# Substitutions in a minibinder against PaaI

The target is the bacterial hydroxyphenylacetyl-CoA thioesterase PaaI.

Target sequence: MQQQAEKVVKTMLEKDAYSRWLGIELVKIAPGTAVVRMKVRGEMLNGFGVCHGGITYALADSAFAFAANTQGRISMSIQNSISYTRQVQLDDLLTASAVESSPGDKIAVYDVIVTNQRNEEVALFRGTVYRTSKELIAHA

Starting binder sequence: GNPFEGLTLEEAVKLLNEIDDEIEEEFWELLDSGESFDDAKAQIKKKIEELIDEFAEEFPGIKDAYLEAFDFDMELKREQ

All structures and binding outcomes described here are computed predictions, not measurements.

## Step 1: Asn17Ser, Phe70Leu, Leu76Gln

The modeled complex suggests that these substitutions greatly loosen binding relative to the starting design, which remains the parent sequence. In binder helix 1, Asn17 hydrogen-bonds to the backbone of target Lys106 and Ile107, whereas the shorter serine bonds only to Lys106. In helix 3, Leu70 gains packing on target Tyr130, but polar Gln76 gives up leucine's packing on target Thr132 and Lys134. Either loss could contribute.

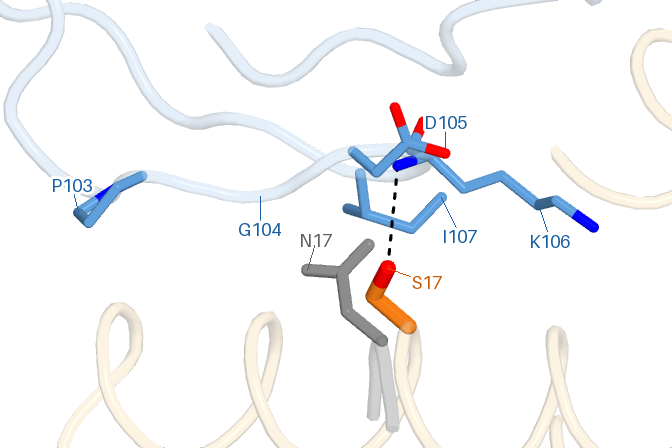
Asn17Ser beside target Lys106 and Ile107, with the old side chain gray, the new one orange and target residues blue. Dashes in these pictures mark polar contacts in a single prediction; the text counts only contacts that most of the models share.

## Step 2: Ile62Val, Ala65Glu, Phe72Leu

With these helix 3 substitutions applied, predicted binding is reduced. Binder Val62 contacts target Gln79 instead of Ile78, and Leu72 keeps target Met76 but no longer reaches Thr132. Binder Glu65 puts a charge against the target's nonpolar Ile78, probably a poorer match than alanine.

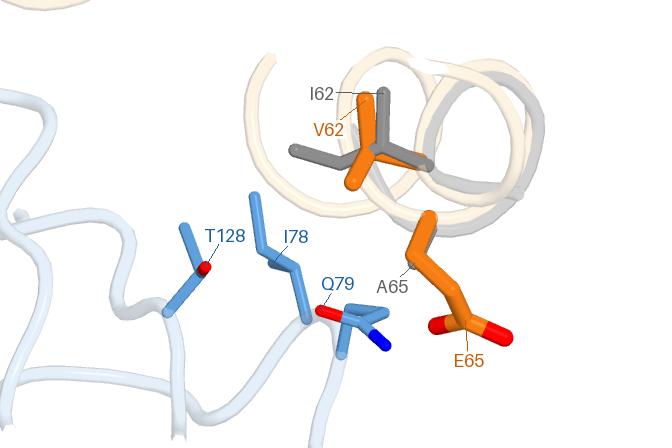
Ile62Val and Ala65Glu near target Ile78 and Gln79.

## Step 3: Gly61Asn, Phe70Trp

Predicted affinity after this pair is lower. Binder Asn61, in a loop, gains a backbone hydrogen bond with target Gln79, and Trp70 rests on target Tyr130, which phenylalanine only grazes. These added contacts do not explain the decline.

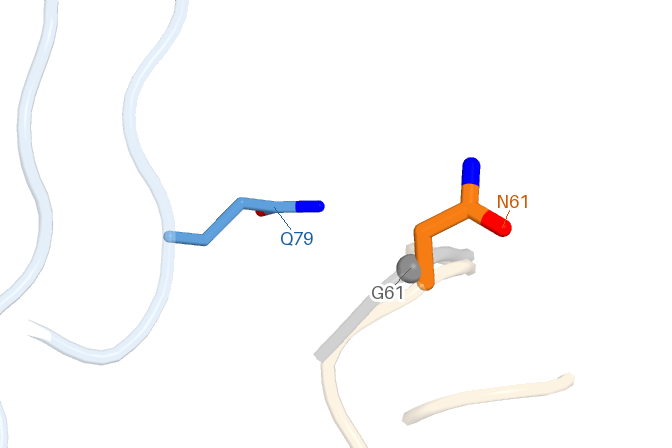
Gly61Asn beside target Gln79.

## Step 4: Asp20Asn, Glu49Leu

Should this pair be adopted, the target is expected to be held about as tightly, so the parent sequence stays. Neutral Asn20 in binder helix 1 trades a salt bridge with target Lys106 for packing, while binder Asp73 pairs with that lysine, perhaps compensating. Position 49, in helix 2, makes no lasting target contact with either side chain.

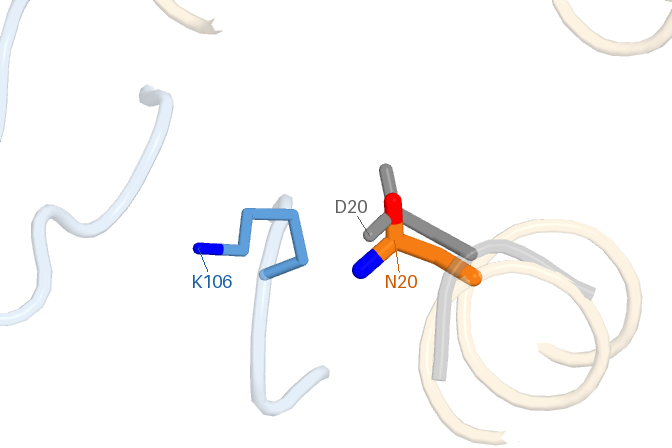
Asp20Asn beside target Lys106.

## Step 5: Asn17Glu, Tyr66Asp, Phe72Tyr

In short, the prediction for this trio is far worse. The variant cannot be placed reliably, so its contacts are unknown. In the parent sequence, Tyr66 of helix 3 lies against target Ile107 and Tyr130, where burying a small charged aspartate would plausibly be costly.

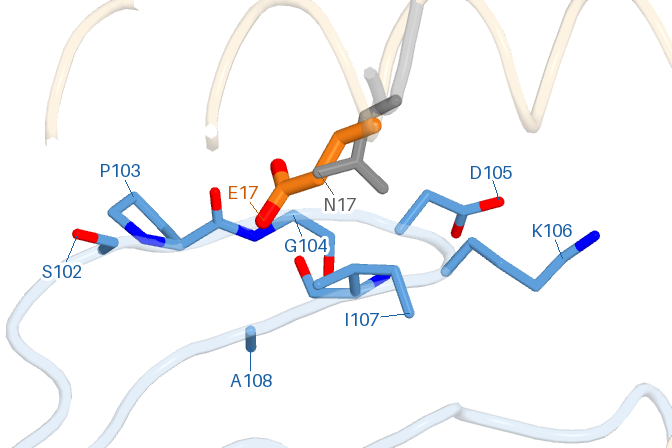
Asn17Glu overlaid on the parent pose, near target Gly104, Asp105 and Ile107.

## Step 6: Asn17Asp, Tyr66Glu, Asp73Glu

Modeling suggests that these substitutions loosen binding severely, and it finds no dependable arrangement. Binder Asp17 lacks the amide with which asparagine can donate hydrogen bonds to the target backbone, and position 66 again swaps a ring for a charge. Lengthening binder Asp73 may also disturb its bonds to target Ser133.

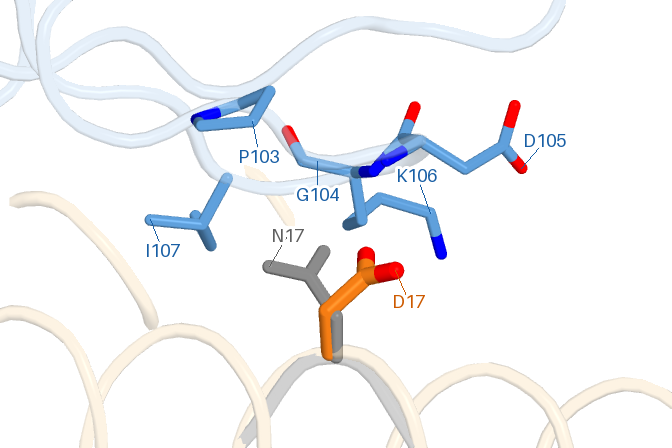
Asn17Asp overlaid on the parent pose, near target Asp105, Lys106 and Ile107.

## Step 7: Asn17Ser, Ile62Met, Leu76Phe

With these substitutions applied, binding is predicted to fall sharply. The original binder residues touch target Gly104 and Ile107 (position 17), Ile78 (62), and Thr132 and Lys134 (76). The variant's placement is too uncertain to show which change matters.

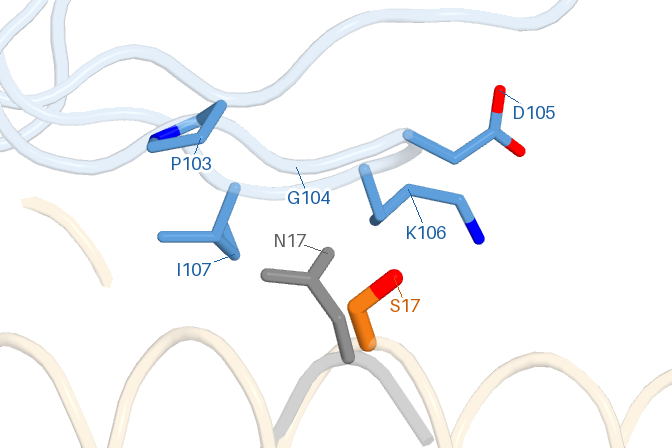
Asn17Ser superimposed on the parent pose, beside target Gly104, Lys106 and Ile107.

## Step 8: Asp20Ile, Asp73Phe, Lys77Tyr

Computed affinity after these substitutions is greatly reduced, with no trustworthy binding geometry. Replacing binder Lys77 removes a like charge near target Lys106. However, the nonpolar residues at 20 and 73 cannot reproduce the salt bridge to target Lys106 or the hydrogen bonds to Ser133, which may outweigh that relief.

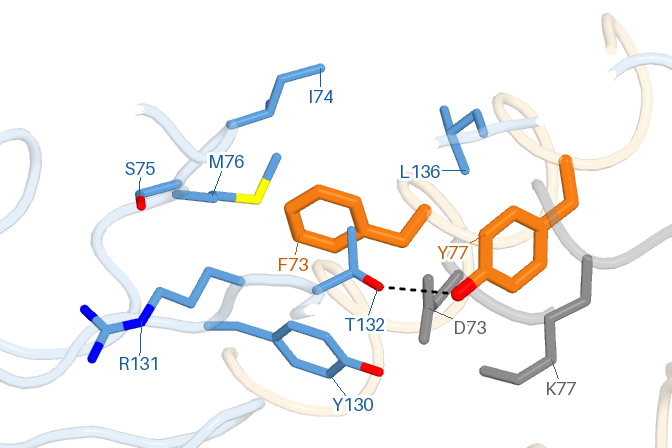
Asp73Phe and Lys77Tyr with target Met76, Tyr130 and Thr132.

## Step 9: Leu9Tyr, Asp20Ala

Should this helix 1 pair be adopted, the target is expected to be held more tightly, and the variant becomes the parent sequence. Binder Tyr9 keeps leucine's packing on target Val109 and Arg126 and adds a hydrogen bond to Thr128. A ring tipped with a hydroxyl seems suited to this partly polar strand surface.

Binder Ala20 gives up the salt bridge to target Lys106, but binder Asp21 forms one instead. Binder Val13 shifts from target Ser102 to Val109, and the backbone bond from Pro60 to target Gln79 disappears. Neither substitution is tested alone, so the gain belongs to the pair.

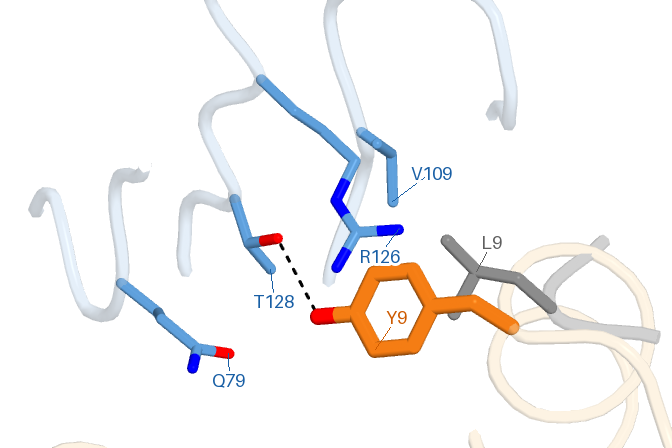
Leu9Tyr among target Val109, Arg126 and Thr128.

## Step 10: Glu10Tyr, Val13Trp, Asn17His

Put briefly, this helix 1 trio is predicted to be far worse than the new parent sequence. No convincing complex emerges. Binder Val13 normally sits against target Ile107 and Val109, where tryptophan may be too bulky, and histidine may not reproduce the bonds from Asn17 to the target backbone.

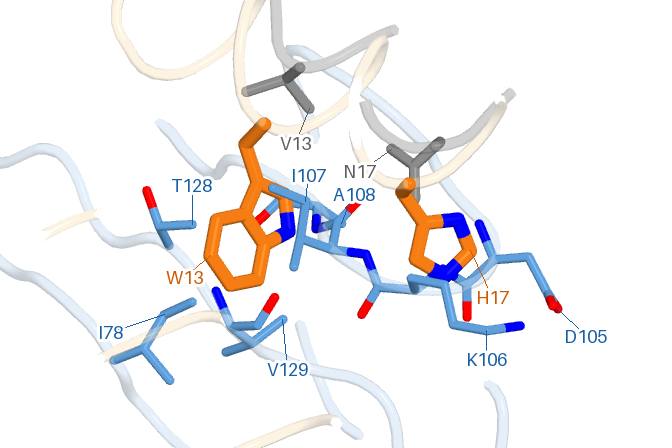
Val13Trp and Asn17His overlaid on the parent pose, near target Lys106, Ile107 and Ala108.

## Step 11: Tyr9His, Glu10Tyr, Asn17Ser

The modeled complex suggests that these substitutions loosen binding. Binder His9 hydrogen-bonds to target Arg126 rather than Thr128, and Asp21 loses its salt bridge to target Lys106. Yet binder Tyr10 gains packing on target Ser101, Val109 and Arg126 along with hydrogen bonds, and Ser17 adds a bond to the backbone of target Asp105. New contacts alone are a poor guide here.

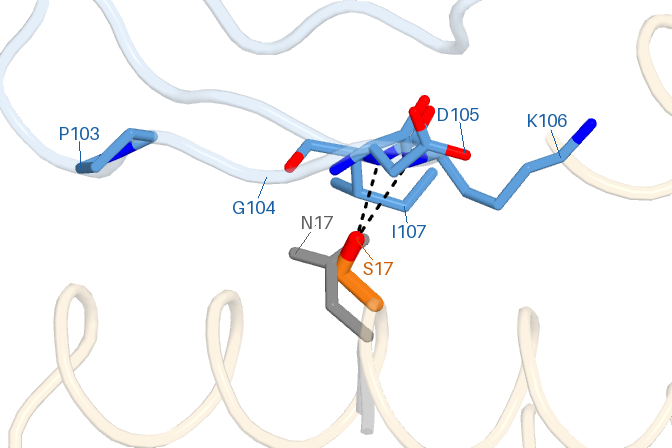
Asn17Ser beside target Asp105, Lys106 and Ile107.

## Step 12: Asn17Ser, Ala20Gly, Lys77Tyr

With this set applied, predicted binding is much reduced. Binder Ser17 keeps the bonds to the target backbone, and Tyr77 settles against target Ser133. However, binder Tyr9 loses target Val109, while Asp21 loses its salt bridge and Glu24 its packing with target Lys106. Flexible glycine may destabilize helix 1.

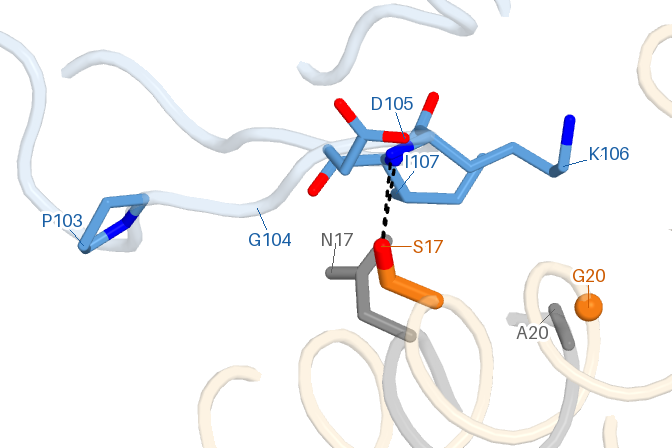
Asn17Ser and Ala20Gly near target Lys106 and Ile107.

## Step 13: Asn17Ser, Ile19Lys, Tyr66Leu

Modeled affinity after these substitutions is reduced. Binder Ser17 still bonds to the target backbone, and position 19 in helix 1 has no steady partner on the target before or after. Binder Leu66 touches target Ile78 instead of spanning Ile107 and Tyr130, making loss of the aromatic ring a plausible cause.

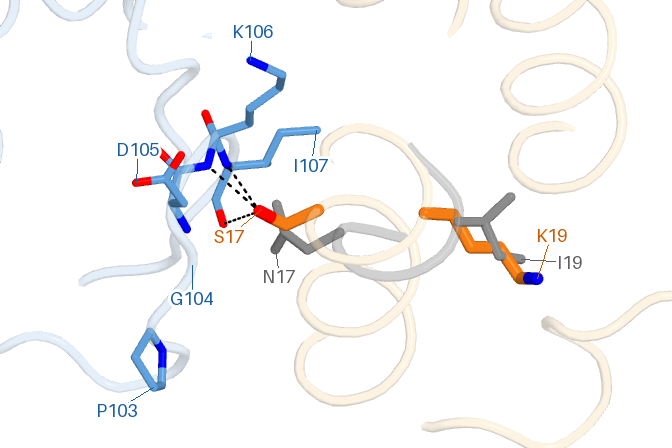
Asn17Ser and Ile19Lys with target Pro103 through Ile107.

## Step 14: Tyr9Asp, Ala69Lys

Should this pair be adopted, the target is predicted to be held far more weakly. The binder's position is unresolved, but both substitutions put charges at packing sites. In the parent sequence, Tyr9 covers target Val109, and little Ala69 in helix 3 fits against target Met76 and Tyr130.

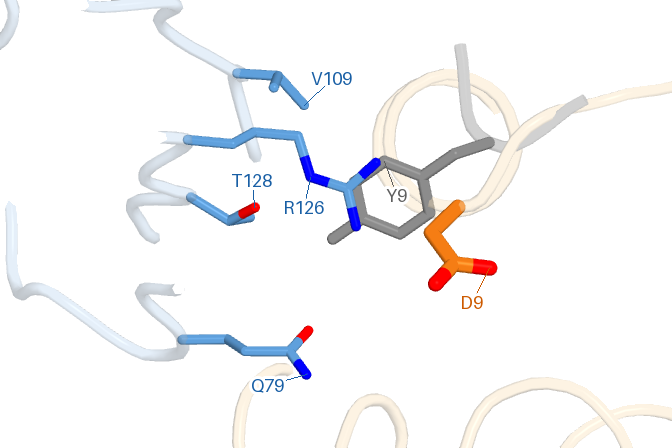
Tyr9Asp overlaid on the parent pose, near target Val109, Arg126 and Thr128.

## Step 15: Asn17Ser, Ile62Met, Leu76Tyr

In a word, the prediction for this trio is better, and it joins the parent sequence. Binder Ser17 retains the bonds to the backbone of target Lys106 and Ile107, and leans on Ile107 rather than Gly104. Flexible Met62 keeps target Ile78 and adds Gln79, while Tyr76 lies along target Ser133 and Lys134, a polar loop that may suit its hydroxyl. Binder Asp73 replaces Asp21 as a salt-bridge partner of target Lys106.

Step 7 makes nearly the same changes and fares far worse. It has phenylalanine at 76 but also lacks Leu9Tyr and Asp20Ala, so the hydroxyl, the background or both could account for the difference.

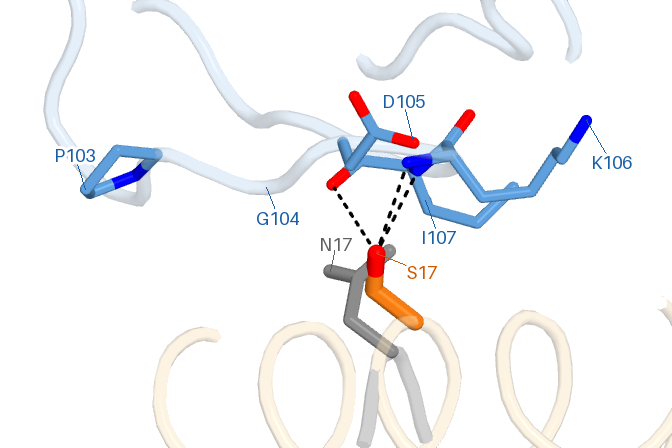
Asn17Ser near target Gly104, Lys106 and Ile107.

## Step 16: Lys14Gln, Phe72Ile

The modeled complex suggests that this pair leaves binding about the same, and it is not retained. Binder position 14, in helix 1, only brushes the target either way. Binder Ile72 keeps target Met76 but loses Thr132, which binder Tyr76 picks up at the expense of Ser133, possibly offsetting the loss.

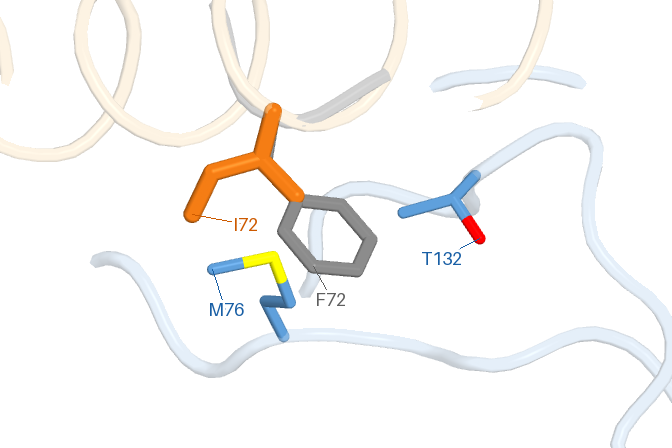
Phe72Ile beside target Met76 and Thr132.

## Step 17: Gly61Ala, Met62Val, Ala65Gly

With these substitutions applied, binding is expected to weaken. Binder Ala61 gains packing on target Gln79, but Val62 loses target Ile78 and Gly65 scarcely reaches it. As in step 2, poorer nonpolar cover of Ile78 may be responsible.

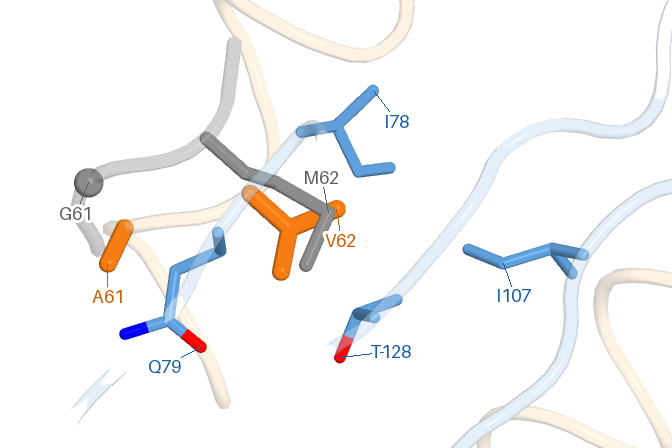
Met62Val and Gly61Ala near target Ile78 and Gln79.

## Step 18: Glu10Asp, Ala56Ser

Predicted affinity after this pair is essentially unchanged, and the parent sequence stays. The shorter binder Asp10 still touches target Ser102 but drops the backbone bond to it. It also loses both a salt bridge to target Arg126 and a repulsive approach to Asp111, effects that may cancel. Binder position 56, in helix 2, stays outside the interface.

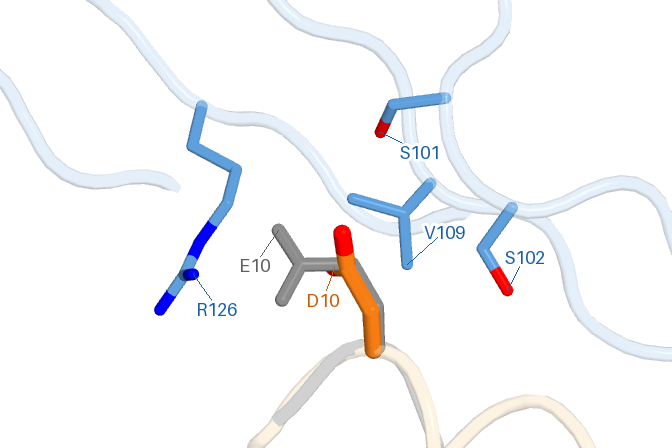
Glu10Asp near target Ser102 and Arg126.

## Step 19: Ala65Ser, Ala69Gln

In sum, the prediction for this pair is far worse, with no reliable placement. The binder's alanines sit against target Ile78 (position 65) and Met76 and Tyr130 (69). Larger, polar side chains probably fit these close hydrophobic contacts badly.

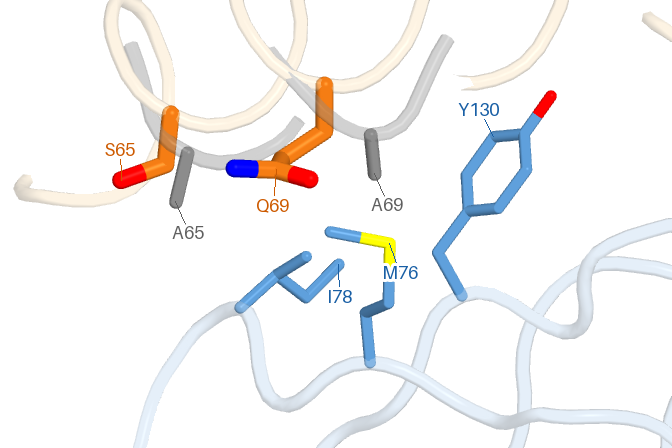
Ala69Gln and Ala65Ser overlaid on the parent pose, near target Met76, Ile78 and Tyr130.

## The resulting design

The best design by prediction comes from step 15 and carries Leu9Tyr, Asn17Ser, Asp20Ala, Ile62Met and Leu76Tyr. It ranks above the start, and its interface is modeled with confidence.

Final binder sequence: GNPFEGLTYEEAVKLLSEIADEIEEEFWELLDSGESFDDAKAQIKKKIEELIDEFAEEFPGMKDAYLEAFDFDMEYKREQ

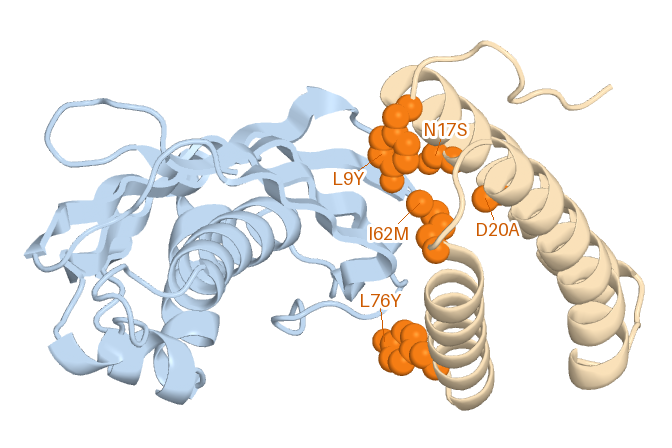
The final complex, with the target pale blue, the binder pale orange and side chains that differ from the start as orange spheres.

## What PaaI wants from a binder

The predictions favor an interface carried by binder helices 1 and 3. Because substitutions come in groups, preferences at single positions are inferences.

On helix 1, they favor tyrosine at 9, combining packing with a hydrogen bond to target Thr128, and aliphatic residues at 13 and 16 against target Ile107. Position 17 suits a small, neutral hydrogen-bond donor facing the target backbone. Asparagine and serine both serve, although serine appears in weaker variants too. Target Lys106 pairs with binder Glu24 and Asp73, so an acid at 20 appears dispensable.

On helix 3, they favor methionine or isoleucine at 62 to reach target Ile78, alanines at 65 and 69, and Tyr66 across target Ile107 and Tyr130. A hydrophobic residue at 72 covers target Met76, while binder Asp73 and Tyr76 engage the target loop around Ser133.

The predictions argue against acids at binder positions 9, 17 and 66, polar or charged residues at 65 and 69, valine at 62, great bulk at 13, and new glycines within the helices.